User: The target is a YARHG domain-containing protein from Pseudomonadota, and the binder is a nanobody.

Target sequence: MKTTTNLLAGLLAAATLAVTTEASFAQGMCQQLWVERNSIYKANGYCFKTRRAIAYFGNAGCVYEYEGAVPLSRRERARIGQIRAMERDYGCR

Starting nanobody: QLQLVESGGGLVQAGGSMRLSCAASRNFGIVQMGWHRQAPGKQRELVAKIVGGTIDYADSVKGRFTISRDNTKNTVYLQMNSLKVEDTAVYYCAAFLPYDNELYWGQGTQVTVSS

Backbone model:
């Protein structure tokens, strides 16, 4: 009884840990990508629309009401495109 | 709070040159500085910026404008050569401080290019 109970608890704990570790790593990557992408918009004066972005970055000093109006350089547009592709690859929401 | 003060604007003939300066009130934490401009009836647009060691220019000013930064004076410069009437705008200095999570703007300096 003791040994069987410990084995089952050990297997459940290992499986739970493995699942949560992989999910936590994927969420960490998605958060980093989301922050990097939106940091480019923040630095260029975008006025965020979503509650998440407003809570994280704020709108102090923003001047561009629409994403298409944000004056991004060619390099910045390319980086945003790379980030969006990675977000798709990781299944980010 | 960071304050940015632009100077060096004015009237210039097409083909001429002008240098803008932007002095920042603090020495530290600024990771991005740059120039934007807004012509009458148009949206504000990027002209040039320095992000760390990387410089980016708008296509319309490449080869004519040069951005530089003097960290000892907390100042960013915009050297504008071969000026065109289309360069007429209010030029704004901008600085991003990640520590503050804030984008700061100067009050702007008028540049007028006459034909």
């Amino acid at each position: 009884m003791k040994t069987t109970t410990n084995l089952l608890a050990g297997l459940l704990a290992a499986a739970t840990l493995a699942v949560t570790t992989e999910a936590s790593f994927a969420q960490g990557m998605c958060q980093q990508l989301w922050v990097e992408r939106n940091s480019i918009y923040k630095a260029n004066g975008y006025c965020f629309k979503t509650r998440r972005a407003i809570a994280y970055f704020g709108n102090a000093g923003c001047v561009y009401e629409y994403e298409g109006a944000v004056p991004l350089s060619r390099r910045e547009r390319a980086r945003i495109g790379q980030i969006r592709a990675m977000e798709r690859d990781y299944g980010c929401r | 709070q960071l304050q940015l003060v632009e100077s060096g604007g004015g009237l210039v003939q097409a083909g001429g040159s002008m240098r803008l300066s932007c002095a920042a009130s603090r020495n530290f934490g600024i990771v991005q500085m740059g120039w934007h401009r807004q012509a009458p009836g148009k949206q504000r647009e990027l002209v040039a910026k320095i992000v760390g060691g990387t410089i980016d220019y708008a296509d319309s000013v490449k080869g004519r404008f040069t951005i530089s930064r003097d960290n000892t004076k907390n100042t960013v410069y915009l050297q504008m050569n071969s000026l065109k009437v289309e360069d007429t705008a209010v030029y704004y200095c901008a600085a991003f401080l990640p520590y503050d999570n804030e984008l700061y703007w100067g009050q702007g300096t008028q540049v007028t290019v006459s034909s």

Where do they meet?

Reply: The site spans helical target residues, including K42, A43, N44, Y56, F57, R75 and E76, and loop residues from G61 to S73. Numbering runs sequentially along each chain, not by an antibody scheme. All structures and binding outcomes here are computed, not measured.

The nanobody's CDR3 lies against target K42, A43, Y56 and F57, while CDR2 meets target N44, S73, R75 and E76. Its framework covers the target's loop at G61, V63, Y64 and P71.

User: With the starting nanobody as the reference, does its K49T, N101S mutant bind more tightly?

Reply: No, predicted binding is weaker. Binder K49 in CDR2 hydrogen-bonds to target N44 and forms a salt bridge with E76, while binder N101 in CDR3 hydrogen-bonds to the target backbone at Y56 and F57. The mutant cannot be placed reliably, but its shorter side chains probably fall short of those partners.

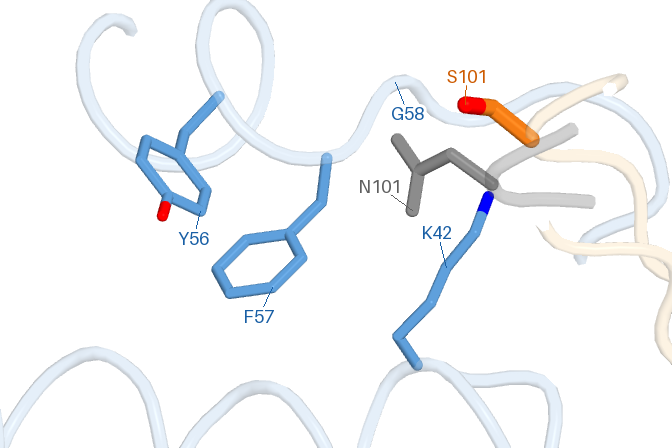
N101S is shown with the old side chain gray, the new one orange, and target K42, Y56 and F57 blue. Here and below, any dashes link polar atoms that lie close in one sampled model; some don't hold up in repeat predictions, and the text doesn't count them.

User: Would swapping the reference for the E102Y, L103R mutant improve our hit?

Reply: No, it is a predicted setback. In the reference's CDR3, E102 grazes target K42 and A60, and L103 rests on target A43. The mutant's position is uncertain, though arginine may be a poor match for that alanine and the target's positive K42 beside it.

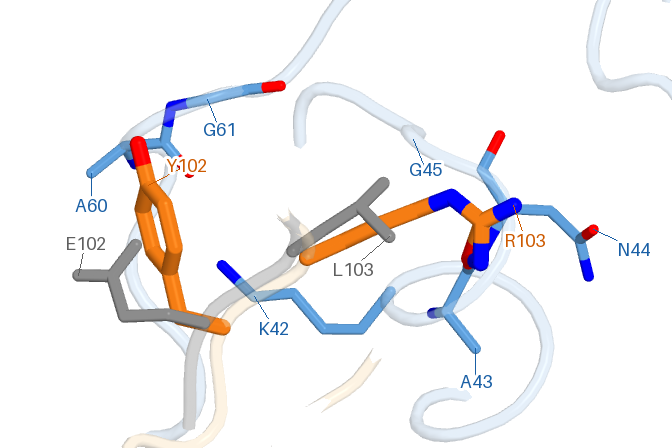
E102Y and L103R appear beside target K42, A43 and A60.

User: Should T54W with N101L go into the affinity-maturation round?

Reply: Yes, the pair is predicted to boost binding greatly, and this mutant becomes the reference. In CDR2, W54 lies against target R75 as threonine does, but offers a broad ring that may suit arginine. Binder L101 trades backbone hydrogen bonds for nonpolar contact with target Y56 and F57, and framework H36 gains contact with target Y64. Either mutation, or both, could be responsible.

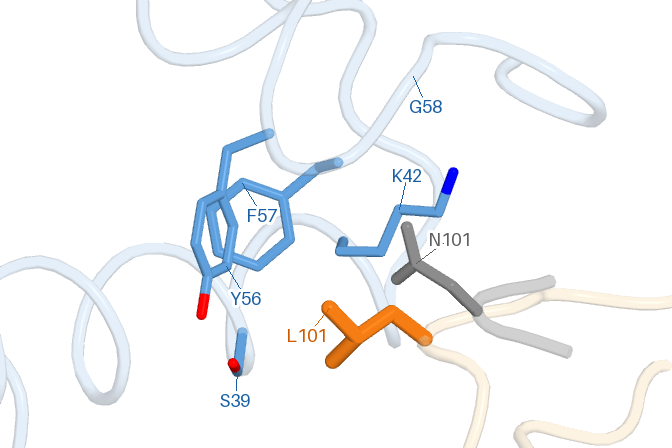
N101L is drawn with target K42, Y56 and F57.

User: Would Q32M with K49W be a gain or a loss?

Reply: A large predicted loss. Binder Q32 in CDR1 and K49 both hydrogen-bond to target N44, and the lysine also engages target E76 and the P71 backbone. No dependable arrangement emerges for the mutant, plausibly because methionine and tryptophan cannot sustain this polar network.

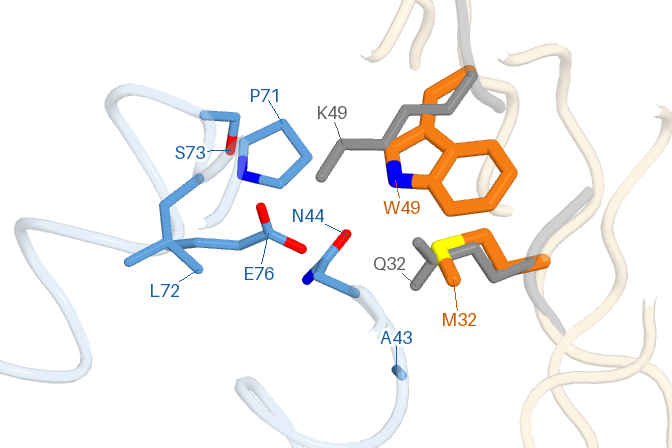
Q32M and K49W are overlaid on the reference pose near target N44, P71 and E76.

User: Up, down or flat: binding after Q32N with L103Y?

Reply: Sharply down in the prediction, with no trustworthy placement. The shorter asparagine may miss the hydrogen bond to target N44, leaving its polar group without a partner. Binder L103 only brushes the target around A43 and G61, where a tyrosine ring might not fit.

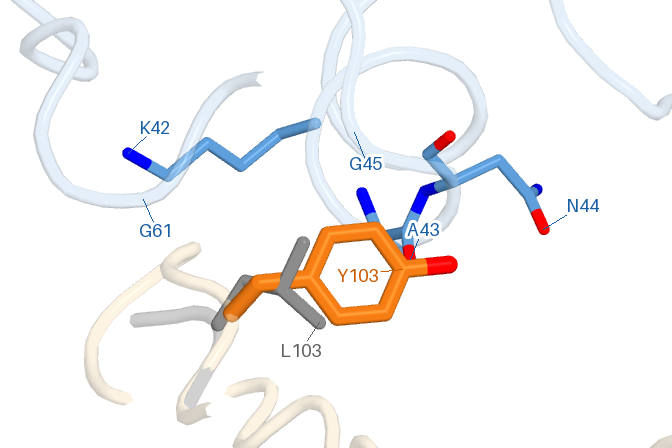
L103Y is overlaid on the reference pose near target A43, G45 and G61.

User: Does the V51S, E102Q mutant bind more tightly than the reference?

Reply: Yes, it is predicted to, and it becomes the reference. Binder Q102 hydrogen-bonds to the backbone of target F57, whereas glutamate only skims the nearby surface. The amide can donate a hydrogen bond, which may explain the gain. In CDR2, V51S gives up a faint contact with target E76 and makes no lasting new one, though it could contribute indirectly.

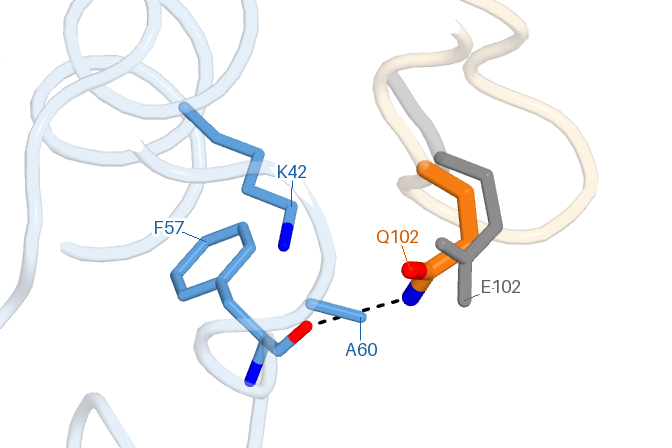
E102Q is shown with target K42, F57 and A60.

User: Would switching to Q32R with L103G improve our hit?

Reply: No, a major setback is expected. The reference's Q32 hydrogen-bonds to target N44, and its L103 sits against target A43. The mutant's contacts are unresolved, but arginine may crowd the site, and glycine leaves no side chain to cover the alanine.

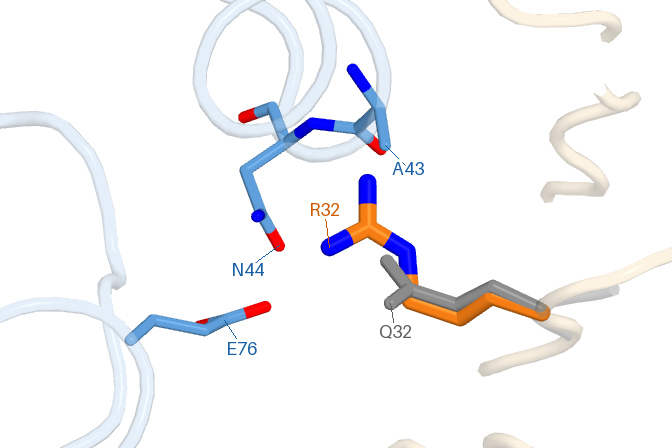
Q32R is overlaid on the reference pose beside target A43, N44 and E76.

User: Should F96S with L101G go into affinity maturation?

Reply: No, the pair seems to undermine predicted binding severely. In CDR3, F96 covers target K42 and A43, while L101 covers target Y56 and F57. Serine and glycine remove most of that nonpolar bulk, which may be why no convincing complex emerges.

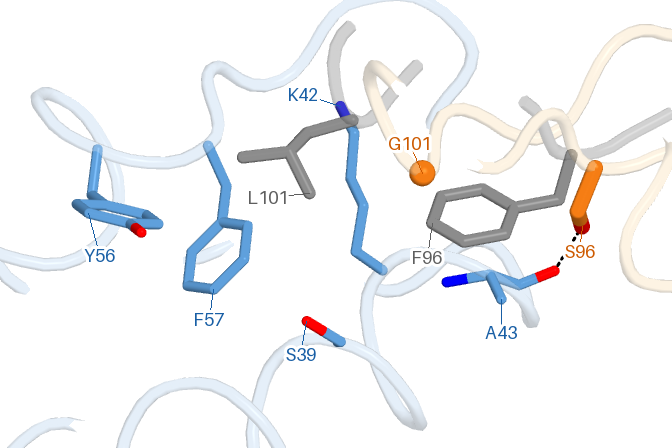
F96S and L101G appear with target K42, A43, Y56 and F57.

User: Is Q32L with F96W a gain or a loss?

Reply: A loss, as modelled. Binder L32 gives up the hydrogen bond to target N44 and makes only glancing contact. Binder W96 still covers target K42 and A43 and extends to S39, so wider contact need not mean a better design. The larger ring may fit less comfortably, though this mutant cannot separate the two mutations.

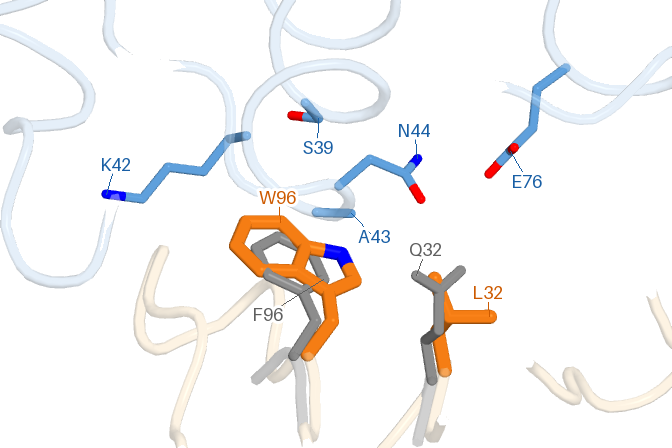
Q32L and F96W are drawn with target S39, K42, A43 and N44.

User: Up, down or flat after K49I with W54Q?

Reply: Predicted binding is far down, and the mutant has no reliable pose. Isoleucine cannot replace the lysine's bonds to target N44, P71 and E76, and glutamine removes the ring lying on target R75. Both changes plausibly loosen CDR2's hold.

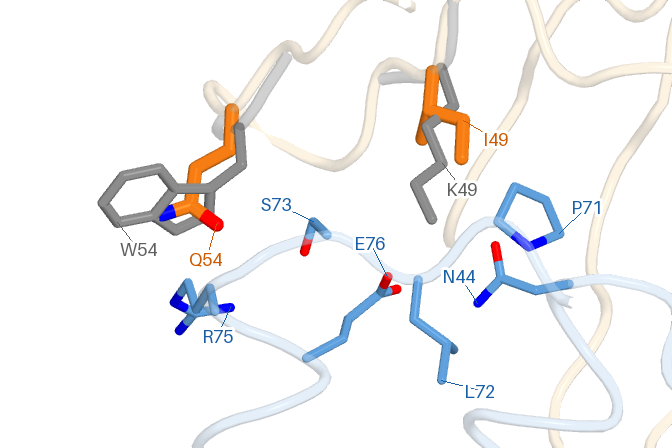
K49I and W54Q are overlaid on the reference pose near target N44, P71, R75 and E76.

User: Does the Q32L, P98L mutant bind more tightly?

Reply: Yes, computed binding is tighter, and this becomes the reference. The contacts do not explain why. Binder L32 loses the hydrogen bond to target N44 and just brushes A43 and E76, while binder L101 loses contact with target Y56. CDR3 position 98 has no persistent target contact before or after, though replacing proline might let the loop settle differently. Since Q32L loses alongside F96W and gains alongside P98L, its partner mutation matters.

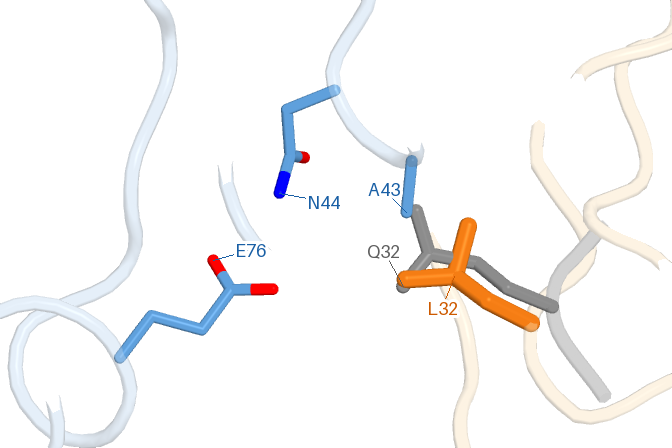
Q32L is shown beside target A43, N44 and E76.

User: Would trading the reference for L32W with F96T improve our hit?

Reply: No, it is a large predicted setback, with no clear position on the target. Threonine probably cannot cover target K42 and A43 as binder F96 does. Tryptophan may also be too bulky where binder L32 skims target A43 and E76.

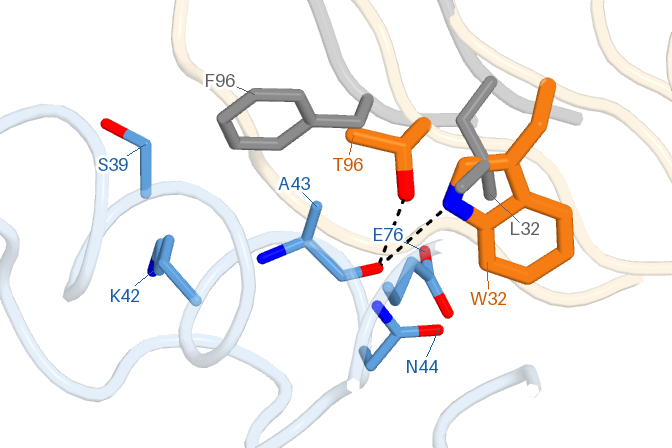
L32W and F96T appear with target K42, A43, N44 and E76.

User: Does D56P with Q102R belong in the maturation round?

Reply: No, it is expected to undermine binding badly. Binder D56 in CDR2 rests on target S73, and binder Q102 hydrogen-bonds to the target's F57 backbone. The mutant's geometry is uncertain, but proline could distort CDR2, and arginine could be repelled by target K42.

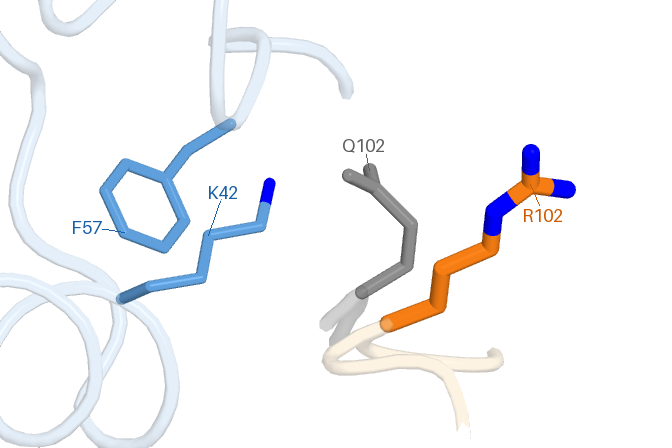
Q102R is drawn with target K42 and F57.

User: Would S51D with L101D be a gain or a loss?

Reply: A predicted loss. Binder D101 still lies against target F57, but a carboxylate likely suits that aromatic surface less well than leucine. Binder S51 grazes target R75, and aspartate there forms no stable contact despite the opposite charge.

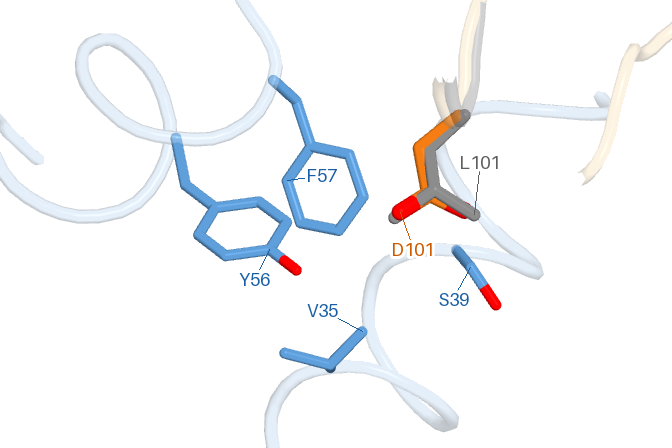
L101D is shown with target S39, Y56 and F57.

User: Up, down or flat after W54T with F96L?

Reply: Steeply down, by prediction. The pair removes two aromatic rings, binder W54 from target R75 and binder F96 from target K42 and A43. Where the mutant sits is unclear, but the smaller side chains probably cover those surfaces less well, even though leucine is still nonpolar.

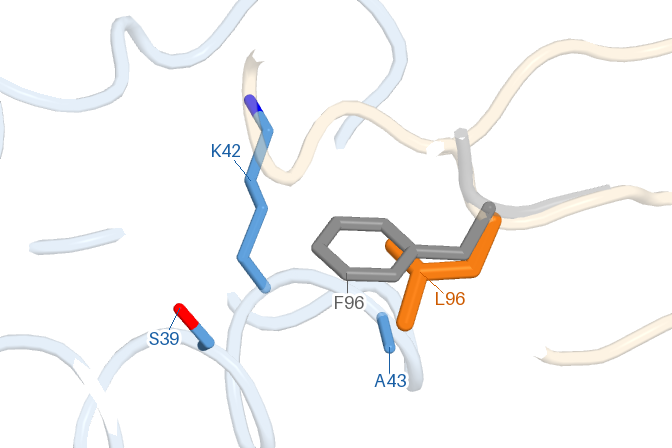
F96L is overlaid on the reference pose near target S39, K42 and A43.

User: Does the L32Y, Q102E mutant bind more tightly than the reference?

Reply: No, modelled binding is weaker. Binder Y32 sits more fully on target A43, and binder E102 exchanges the hydrogen bond to the target's F57 backbone for a salt bridge with K42. Elsewhere, framework R44 gains a backbone hydrogen bond to target Y64, but binder H36 loses its hydrogen bond and packing there, and binder D56 leaves target S73. Those losses may outweigh the additions.

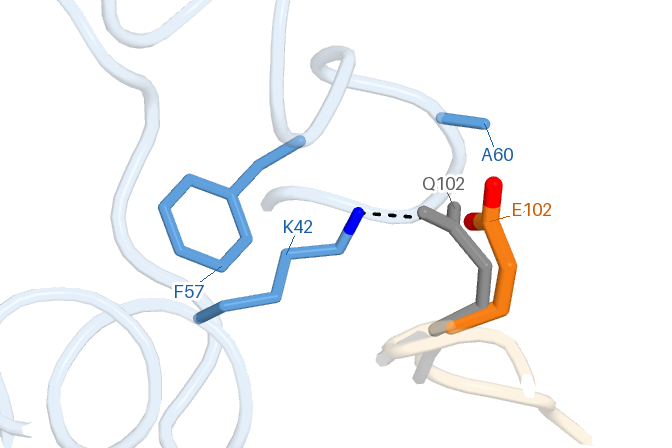
Q102E is drawn with target K42, F57 and A60.

User: Would replacing the reference with the W54P, Q102Y mutant improve our hit?

Reply: No, the prediction is a severe setback. Binder P54 still meets target R75, but with much less surface than tryptophan offers. Binder Y102 leans on target A60 and gives up the hydrogen bond to the F57 backbone. Either change could account for the drop.

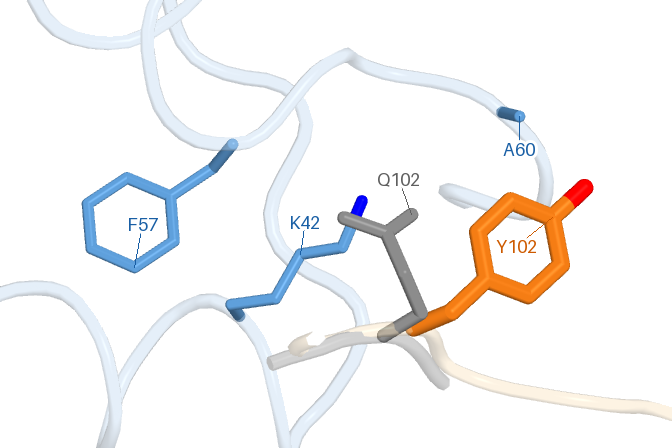
Q102Y appears beside target K42, F57 and A60.

User: Which design comes out best overall?

Reply: The one carrying Q32L, V51S, T54W, P98L, N101L and E102Q. It is predicted to bind far better than the starting nanobody, and its interface is modelled with confidence.

Final nanobody: QLQLVESGGGLVQAGGSMRLSCAASRNFGIVLMGWHRQAPGKQRELVAKISGGWIDYADSVKGRFTISRDNTKNTVYLQMNSLKVEDTAVYYCAAFLLYDLQLYWGQGTQVTVSS

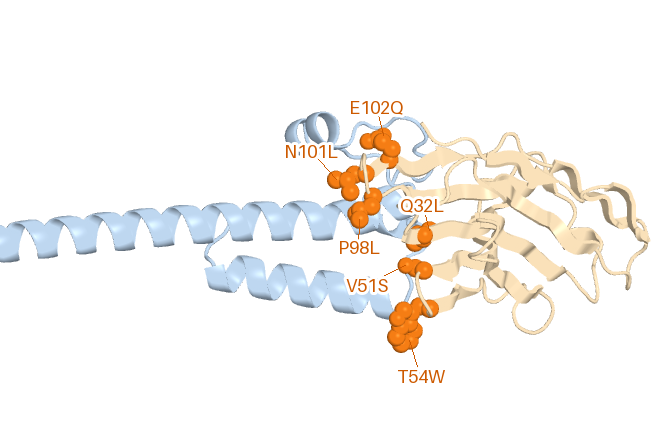
The whole final complex is shown with the target pale blue, the binder pale orange, and the side chains that differ from the start as orange spheres.

User: What does this target want from a binder?

Reply: In CDR2, the predictions favor lysine at 49, bonding to target N44, E76 and the P71 backbone, along with tryptophan at 54 against target R75 and aspartate at 56 beside target S73. In CDR3, they favor phenylalanine at 96 over target K42 and A43, leucines at 101 and 103 against target F57 and A43, and a neutral glutamine at 102 that reaches the target's F57 backbone. Leucine is accepted at binder position 32, at least together with P98L. The binder's framework residues H36, R44, L46 and W105 hold the target's loop at G61, V63, Y64 and P71, though no mutant tests them.

The predictions disfavor mutants that remove binder K49, shrink W54, make F96 smaller or larger, or replace L103. They also go against charged side chains at binder positions 101 to 103, bulky rings at 32 or 102, and proline at 54 or 56. Every mutant changes two positions, so these preferences are inferences, but together they favor keeping the lysine's polar network and flanking it with well-fitted aromatic and nonpolar side chains.